# Mutating a nanobody against a bacterial 8-oxo-dGTP diphosphatase

The surface that this nanobody covered lies mostly near the C-terminus of its target, a bacterial 8-oxo-dGTP diphosphatase. It comprises helical segments, the adjoining loops and part of a neighbouring strand, and it mixes acidic side chains with nonpolar patches. All structures and outcomes described here were computed with a structural model and, though plausible, have not been checked by experiment.

Target sequence: MKQIQVAAGIIEENNKVLICQRHQAGEMPLKWEFPGGKIEPKETGPECLQRELWEELSIQASVGRLVSHTRHVYERHGSVAIEVHLFFYQIENYIGEMENNVFEQIRWVSRRELIRYDFLEADLDVVGMLFNGHI

Starting nanobody sequence: DVQLQESGGGSVQAGGSLTLSCTASGLVDNIGYTGWYRQAPGKERELIATIYRRGKTFYKDSVQGRFIITRDNTGDNTKSTVTLQMNRLKPEDTAVYYCNTYQKREKRGTWGQGTRVTVSS

The two are predicted to dock like this:
Amino acid sequence: MKQIQVAAGIIEENNKVLICQRHQAGEMPLKWEFPGGKIEPKETGPECLQRELWEELSIQASVGRLVSHTRHVYERHGSVAIEVHLFFYQIENYIGEMENNVFEQIRWVSRRELIRYDFLEADLDVVGMLFNGHI
Amino acid sequence: DVQLQESGGGSVQAGGSLTLSCTASGLVDNIGYTGWYRQAPGKERELIATIYRRGKTFYKDSVQGRFIITRDNTGDNTKSTVTLQMNRLKPEDTAVYYCNTYQKREKRGTWGQGTRVTVSS
Repeated sequence: MKQIQVAAGIIEENNKVLICQRHQAGEMPLKWEFPGGKIEPKETGPECLQRELWEELSIQASVGRLVSHTRHVYERHGSVAIEVHLFFYQIENYIGEMENNVFEQIRWVSRRELIRYDFLEADLDVVGMLFNGHI
Repeated sequence: DVQLQESGGGSVQAGGSLTLSCTASGLVDNIGYTGWYRQAPGKERELIATIYRRGKTFYKDSVQGRFIITRDNTGDNTKSTVTLQMNRLKPEDTAVYYCNTYQKREKRGTWGQGTRVTVSS
């Protein structure tokens, strides 16, 4: 089983959380997620997240504490299953004007609204924790 | 759609214990987190314990250390039972207790009908 590690950022400003919609092309099209990406072999999770947020959103982020670690297995018919380890970090602040460089769309939504979006299954516990005020 | 059956309520003396159960039937893979709420007379309903799909739990301070939420993750793909073990009960724990289960595809919670717990001095 192939394993990959992903870092994702929770960016909250003015009581709203940034959420991002995956592009129509590729796997799990149009599902919602938190911004981030695959951790490369020579990176820490925070370093990965700083790089990804710059690339995806044009911001220089200060990465804070790890708030959740989840494991999710993606099965592909007739193919090797992929185990994803997601590391969710709180973003303390950022510099720059946020731009959408890669997503179908990005939105700022209140914690109460989060559960109404069609998130990746791997993100659902974090969504619930934000909704319920547990992180 | 998920249907919830709550059980286990009743009357008990202060210091005693009760176990509440919430059984969800339907497509178990559609179930996200499950929370227990309670509503005391004249008060607003409050969330007191939550168990997330991957097992992490959270408790309100007033019940931390006395209440234990667990879920049976074995066997049956058609039913999931979440229990709330309530220990060292106090008169202020007297309330109607409701379970609420988040349904992923519907993007909303489903409420149980409530079960009464009375704790006597």

Residues are numbered sequentially along each chain, not by an antibody scheme. Each variant carried one nanobody mutation and was compared with the parent sequence, meaning the best design up to that point.

## Tyr52→Leu

Replacing Tyr52 in CDR2 with leucine was predicted to weaken binding greatly. The tyrosine had lain against the target's Asp125, Gly128, Met129 and His134, forming hydrogen bonds with Asn132, His134 and the Gly128 backbone. With leucine, the model could not place the nanobody reliably. Leucine has neither a flat ring nor a hydroxyl, so it probably could not serve a site that combines packing with polar bonding.

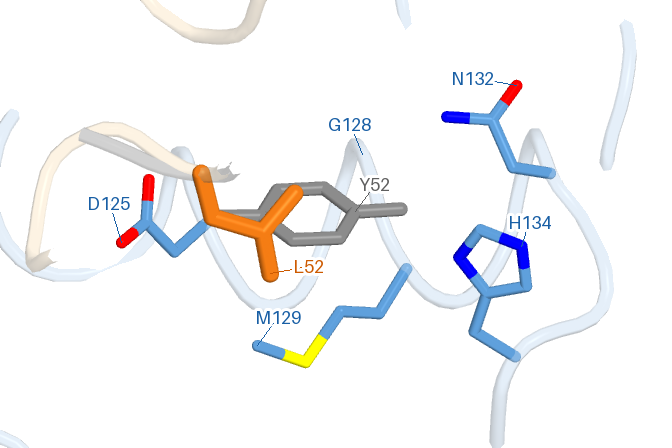
Tyr52→Leu is laid onto the parent's pose near target Asp125, Gly128, Met129, Asn132 and His134, with the old side chain gray, the new one orange and target residues blue. The close-ups each come from a single predicted structure, whose polar contacts are dashed; the text goes by what most predictions agree on, which may be fewer bonds.

## Lys107→Asn

The CDR3 variant Lys107→Asn came out far behind in the prediction. Lysine had rested along the target's Arg116, Tyr117 and Asp118, whereas the variant gave no dependable model of the complex. The shorter, neutral asparagine may have lacked both the reach to cover this stretch and the charge to complement Asp118.

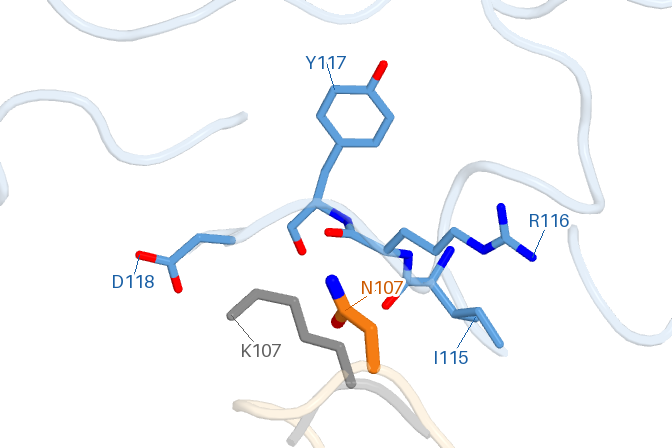
Lys107→Asn is laid onto the parent's pose beside target Arg116, Tyr117 and Asp118.

## Arg54→Ser

Predicted binding was greatly improved by Arg54→Ser in CDR2. Arginine had formed hydrogen bonds with the target's His72 and the backbone of Arg71, while its own backbone bonded to target Asp125. Serine gave up the bonds to Arg71 and His72, kept the backbone bond and added a side-chain bond to Asp125. A short hydroxyl donor beside a carboxylate may be worth more than distant bonds that require a long, flexible chain to be held still. This variant became the parent sequence.

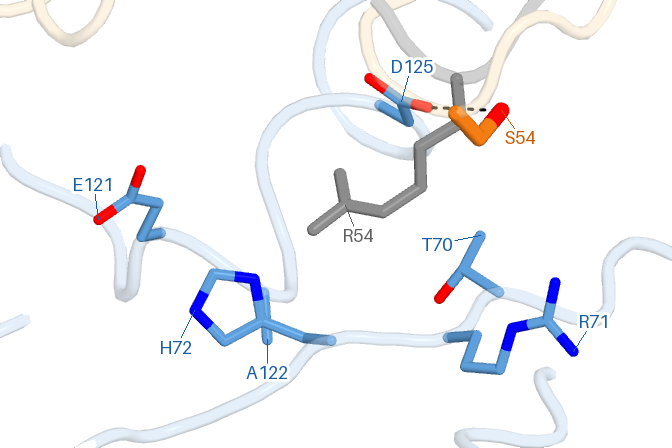
Arg54→Ser is shown with target Arg71, His72 and Asp125.

## Phe58→Tyr

Adding a hydroxyl through Phe58→Tyr in CDR2 was predicted to be neutral. Both rings lay against the target's Met129 and His134, and the hydroxyl found no bonding partner on the target. Elsewhere, nanobody Arg53 gained contact with target Leu124, and nanobody Lys107 lost contact with target Tyr117. Phenylalanine was retained.

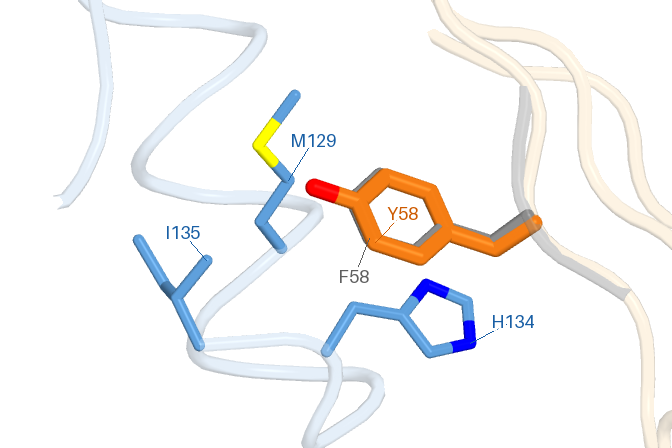
Phe58→Tyr is shown with target Met129 and His134.

## Tyr33→Ser

The Tyr33→Ser variant, in CDR1, underperformed in silico. Tyrosine had covered the target's Gly128, but serine made no lasting contact with the target. Glycine has no side chain and leaves a shallow place on a helix, which a ring can cover and serine was probably too short to reach.

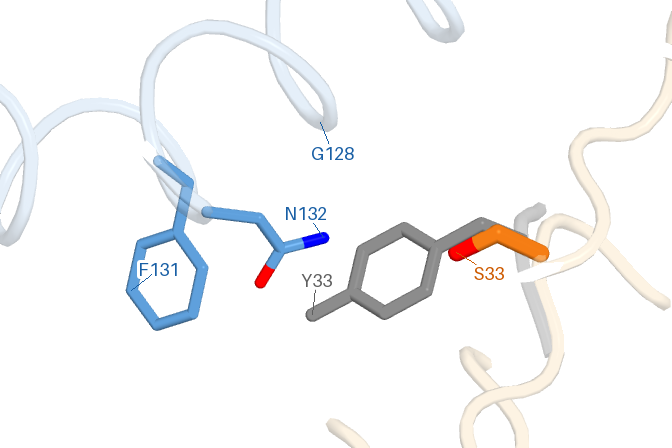
Tyr33→Ser is shown with target Gly128, Phe131 and Asn132.

## Ser54→Asp

Ser54→Asp was predicted to be strongly deleterious. The backbone hydrogen bond to the target's Asp125 survived, but the side-chain bond disappeared, and the new carboxylate sat near that of Asp125. Exchanging a hydrogen-bond donor for a repelling charge is the likely cause, and serine stayed.

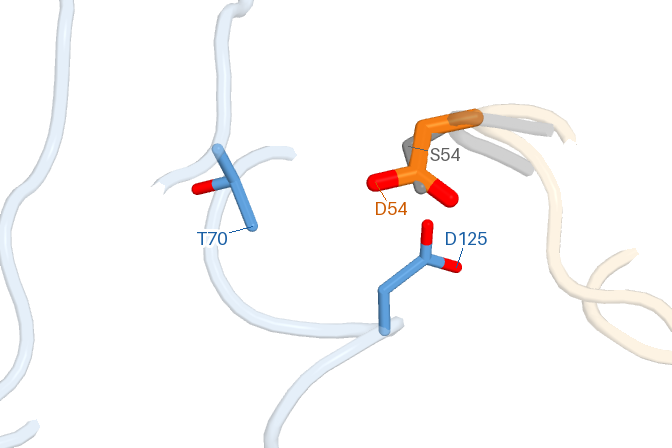
Ser54→Asp is shown with target Thr70 and Asp125.

## Arg53→Gly

With Arg53→Gly in CDR2, the nanobody came out ahead in the prediction. Arginine's salt bridge to the target's Glu121 was lost, while the backbone hydrogen bond to target Asp125 remained. In CDR3, nanobody Lys107 gained a salt bridge to target Asp118.

The arginine may have been redundant, since nanobody Lys104 also paired with Glu121, and glycine may have let the loop settle more easily. The contacts alone do not establish the cause. This variant, carrying Gly53 and Ser54, became the parent sequence.

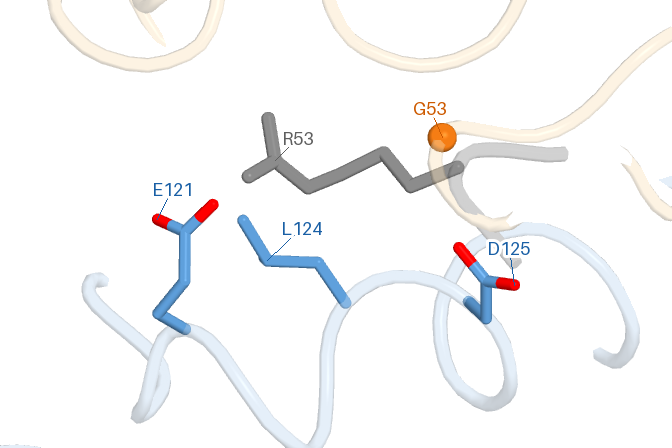
Arg53→Gly is shown with target Glu121, Leu124 and Asp125.

## Tyr52→Thr

Threonine in place of Tyr52 sharply reduced predicted binding. No trustworthy pose replaced the one in which tyrosine had spanned the target from Asp125 to His134. Threonine keeps a hydroxyl but holds it close to the backbone. Together with the leucine variant, this suggested that neither nonpolar bulk nor a short polar group could stand in for a ring with a hydroxyl at its tip.

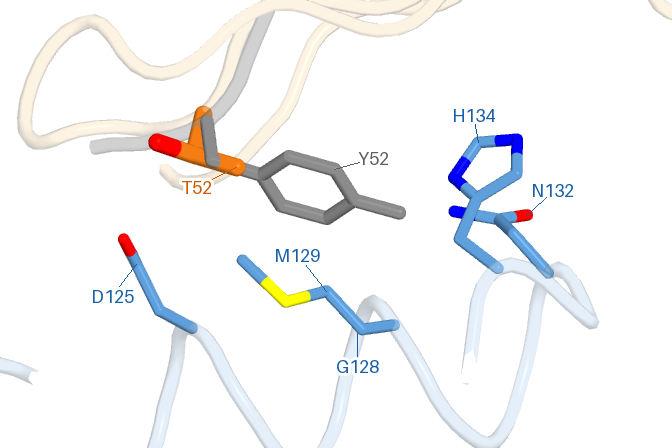
Tyr52→Thr is laid onto the parent's pose near target Asp125, Gly128, Met129, Asn132 and His134.

## Tyr33→Leu

The Tyr33→Leu variant fell far behind the parent sequence in the prediction. Tyrosine now lay against the target's Gly128 and Phe131, whereas leucine only grazed Gly128 and Asn132. Nanobody Tyr52 gained a hydrogen bond to the backbone of target Met129, but CDR3 loosened: Tyr102 lost its hold on target Ile115, and Lys104 lost its salt bridge to target Glu121. The ring at position 33 may therefore have helped to seat CDR3 as well.

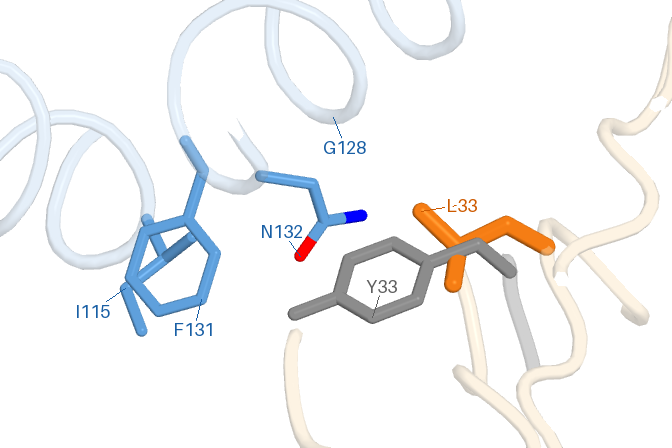
Tyr33→Leu is shown with target Ile115, Gly128, Phe131 and Asn132.

## Tyr33→Val

Tyr33→Val was predicted to weaken binding severely. Where tyrosine had met the target's Gly128 and Phe131, valine left the arrangement of the complex uncertain. Serine, leucine and valine all lack a broad, flat face, which may account for their shared deficit. The contacts do not explain why serine cost the least.

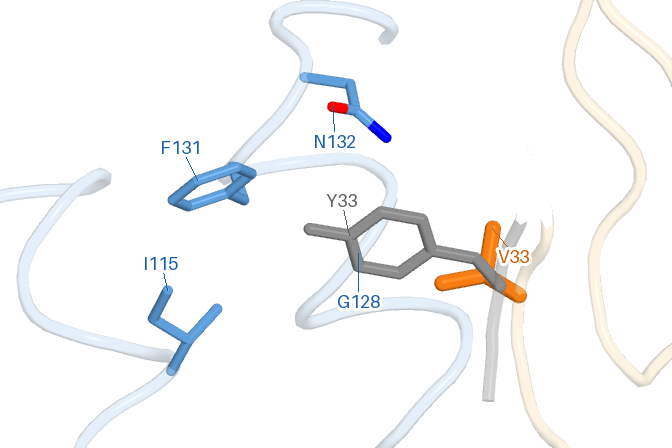
Tyr33→Val is shown with target Ile115, Gly128, Phe131 and Asn132.

## Tyr102→Asp

Predicted binding was reduced by Tyr102→Asp in CDR3. Tyrosine had rested against the target's Ile115 and formed a hydrogen bond with its backbone, while aspartate only brushed Ile115 and Leu124. Nanobody Lys104 lost target Glu121 and Leu124, and nanobody Lys107 lost target Arg116, although Tyr33 in CDR1 gained contact with target Asn132. A short, charged group was probably a poor match for this nonpolar patch.

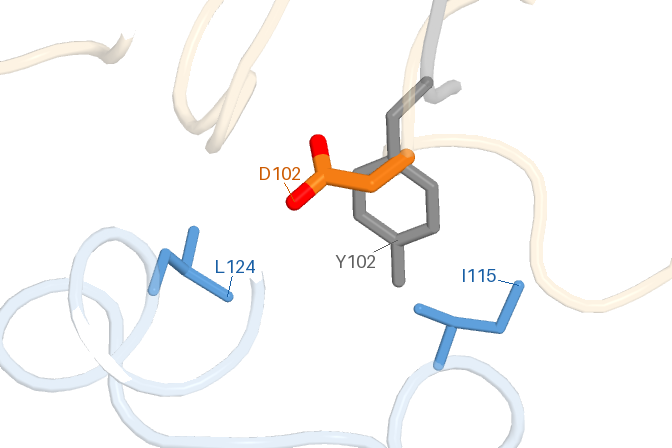
Tyr102→Asp is shown with target Ile115 and Leu124.

## Thr50→Ile

The CDR2 mutation Thr50→Ile underperformed by a wide margin in silico. Threonine had touched the target's His134, and with isoleucine the model found no convincing way to seat the nanobody. Isoleucine is larger and lacks the hydroxyl, so it may have crowded the histidine or disturbed the nanobody itself. The modest original contact does not by itself explain so large an effect.

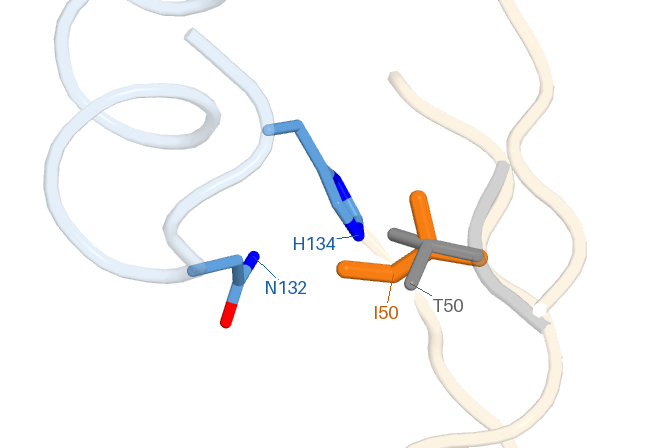
Thr50→Ile is laid onto the parent's pose near target Asn132 and His134.

## Lys56→Leu

Lys56→Leu in CDR2 left predicted binding essentially unchanged. Lysine had formed hydrogen bonds with the target's Ser68 and the backbone of His69, besides leaning on Met129. Leucine kept only the Met129 contact. The polar bonds thus seemed to add little, perhaps because water could satisfy the same groups. Lysine was retained.

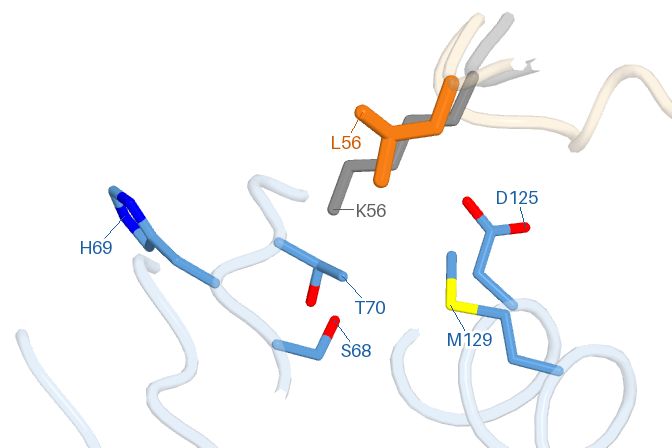
Lys56→Leu is shown with target Ser68, His69 and Met129.

## Tyr33→Trp

The Tyr33→Trp variant outperformed the parent sequence in silico. Tyrosine had contacted the target's Gly128 and Phe131, whereas tryptophan kept Gly128 and reached Ile115 in place of Phe131. Its wider ring system plausibly bridged the shallow glycine site and the nonpolar isoleucine, consistent with the losses seen for non-aromatic residues here. Trp33 joined Gly53 and Ser54 in the parent sequence.

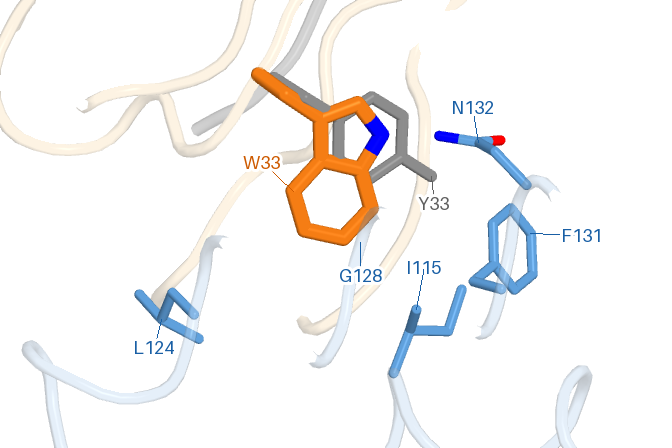
Tyr33→Trp is shown with target Ile115, Gly128 and Phe131.

## Tyr102→Pro

Proline in place of Tyr102 was predicted to be highly deleterious. Tyrosine's contact and hydrogen bond with the target's Ile115 vanished, and proline formed nothing stable in return. Nanobody Lys104 lost its salt bridge to target Glu121 and came near the similarly charged target Lys31, while nanobody Lys107 left target Arg116 and Tyr117. Nanobody Trp33 did gain contact with target Phe131. Besides removing the aromatic ring, proline restricts the backbone and may have reshaped CDR3.

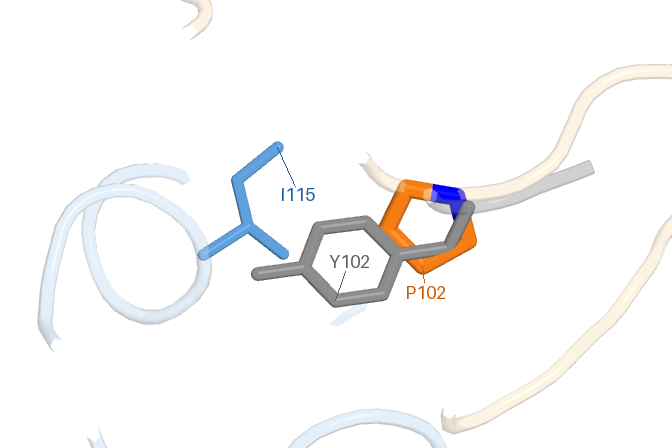
Tyr102→Pro is shown with target Ile115.

## Phe58→Pro

The Phe58→Pro variant came out about level in the prediction. Proline kept phenylalanine's contact with the target's His134 but not with Met129, and nanobody Lys56 also lost touch with Met129. Since both tyrosine and proline were tolerated, position 58 appeared to need no particular ring. The mutation was not carried forward.

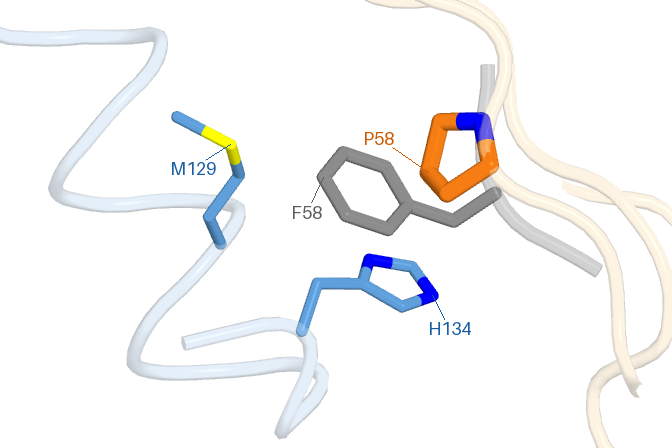
Phe58→Pro is shown with target Met129 and His134.

## Tyr102→Phe

Removing the hydroxyl through Tyr102→Phe was predicted to be neutral. Phenylalanine stayed against the target's Ile115 without the hydrogen bond to its backbone, and nanobody Lys107 lost its salt bridge to target Asp118. Set beside the aspartate and proline variants, this suggested that the ring mattered more than the hydroxyl. Tyrosine was retained.

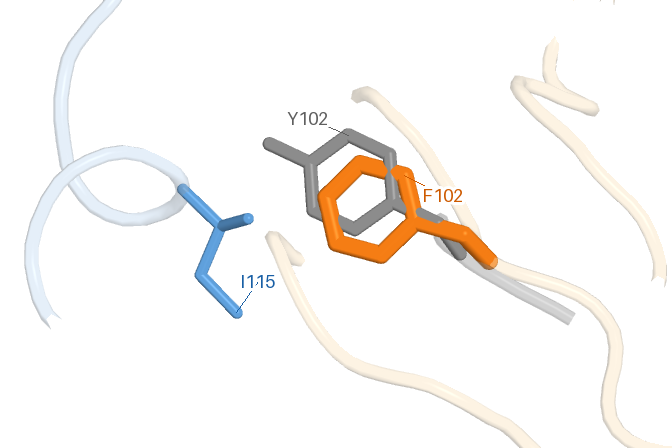
Tyr102→Phe is shown with target Ile115.

## The resulting design

The best design combined Arg54→Ser, Arg53→Gly and Tyr33→Trp. It came out far ahead of the starting nanobody in the prediction, and its interface was modelled with confidence.

Final nanobody sequence: DVQLQESGGGSVQAGGSLTLSCTASGLVDNIGWTGWYRQAPGKERELIATIYGSGKTFYKDSVQGRFIITRDNTGDNTKSTVTLQMNRLKPEDTAVYYCNTYQKREKRGTWGQGTRVTVSS

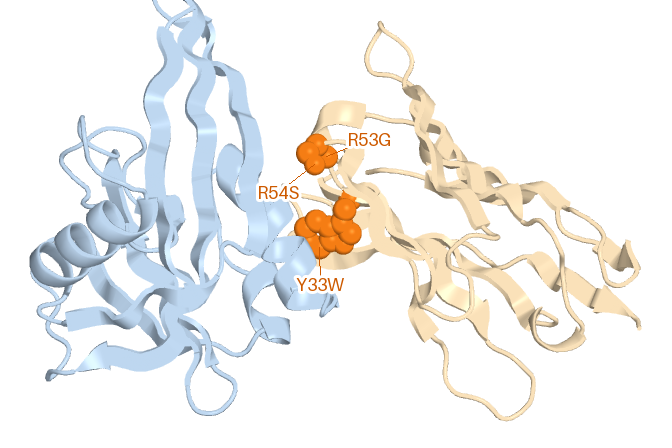
The whole final complex is shown with the target pale blue, the nanobody pale orange and the side chains that differ from the start as orange spheres.

## What the predictions favor for this target

The predictions favor aromatic side chains at the core of the interface. Nanobody position 52 preferred tyrosine, which covered the target helix around Gly128 and bonded to Asn132 and His134. Position 33 did best with tryptophan across target Gly128 and Ile115, and position 102 accepted tyrosine or phenylalanine against Ile115. Every non-aromatic replacement tried at these positions reduced predicted binding.

Near the target's Asp125, the predictions favor small residues: glycine at nanobody position 53 and a serine donor at 54. They also support keeping Thr50 beside target His134 and the long, positive Lys107 along target Arg116 to Asp118, although each was tested against only one alternative. Nanobody Lys104 paired with target Glu121 but was never mutated, so its contribution remains uncertain. Positions 56 and 58 tolerated the changes tried.

The changes to avoid are a negative charge beside target Asp125, isoleucine at nanobody position 50, asparagine at 107, and the loss of an aromatic ring at 33, 52 or 102.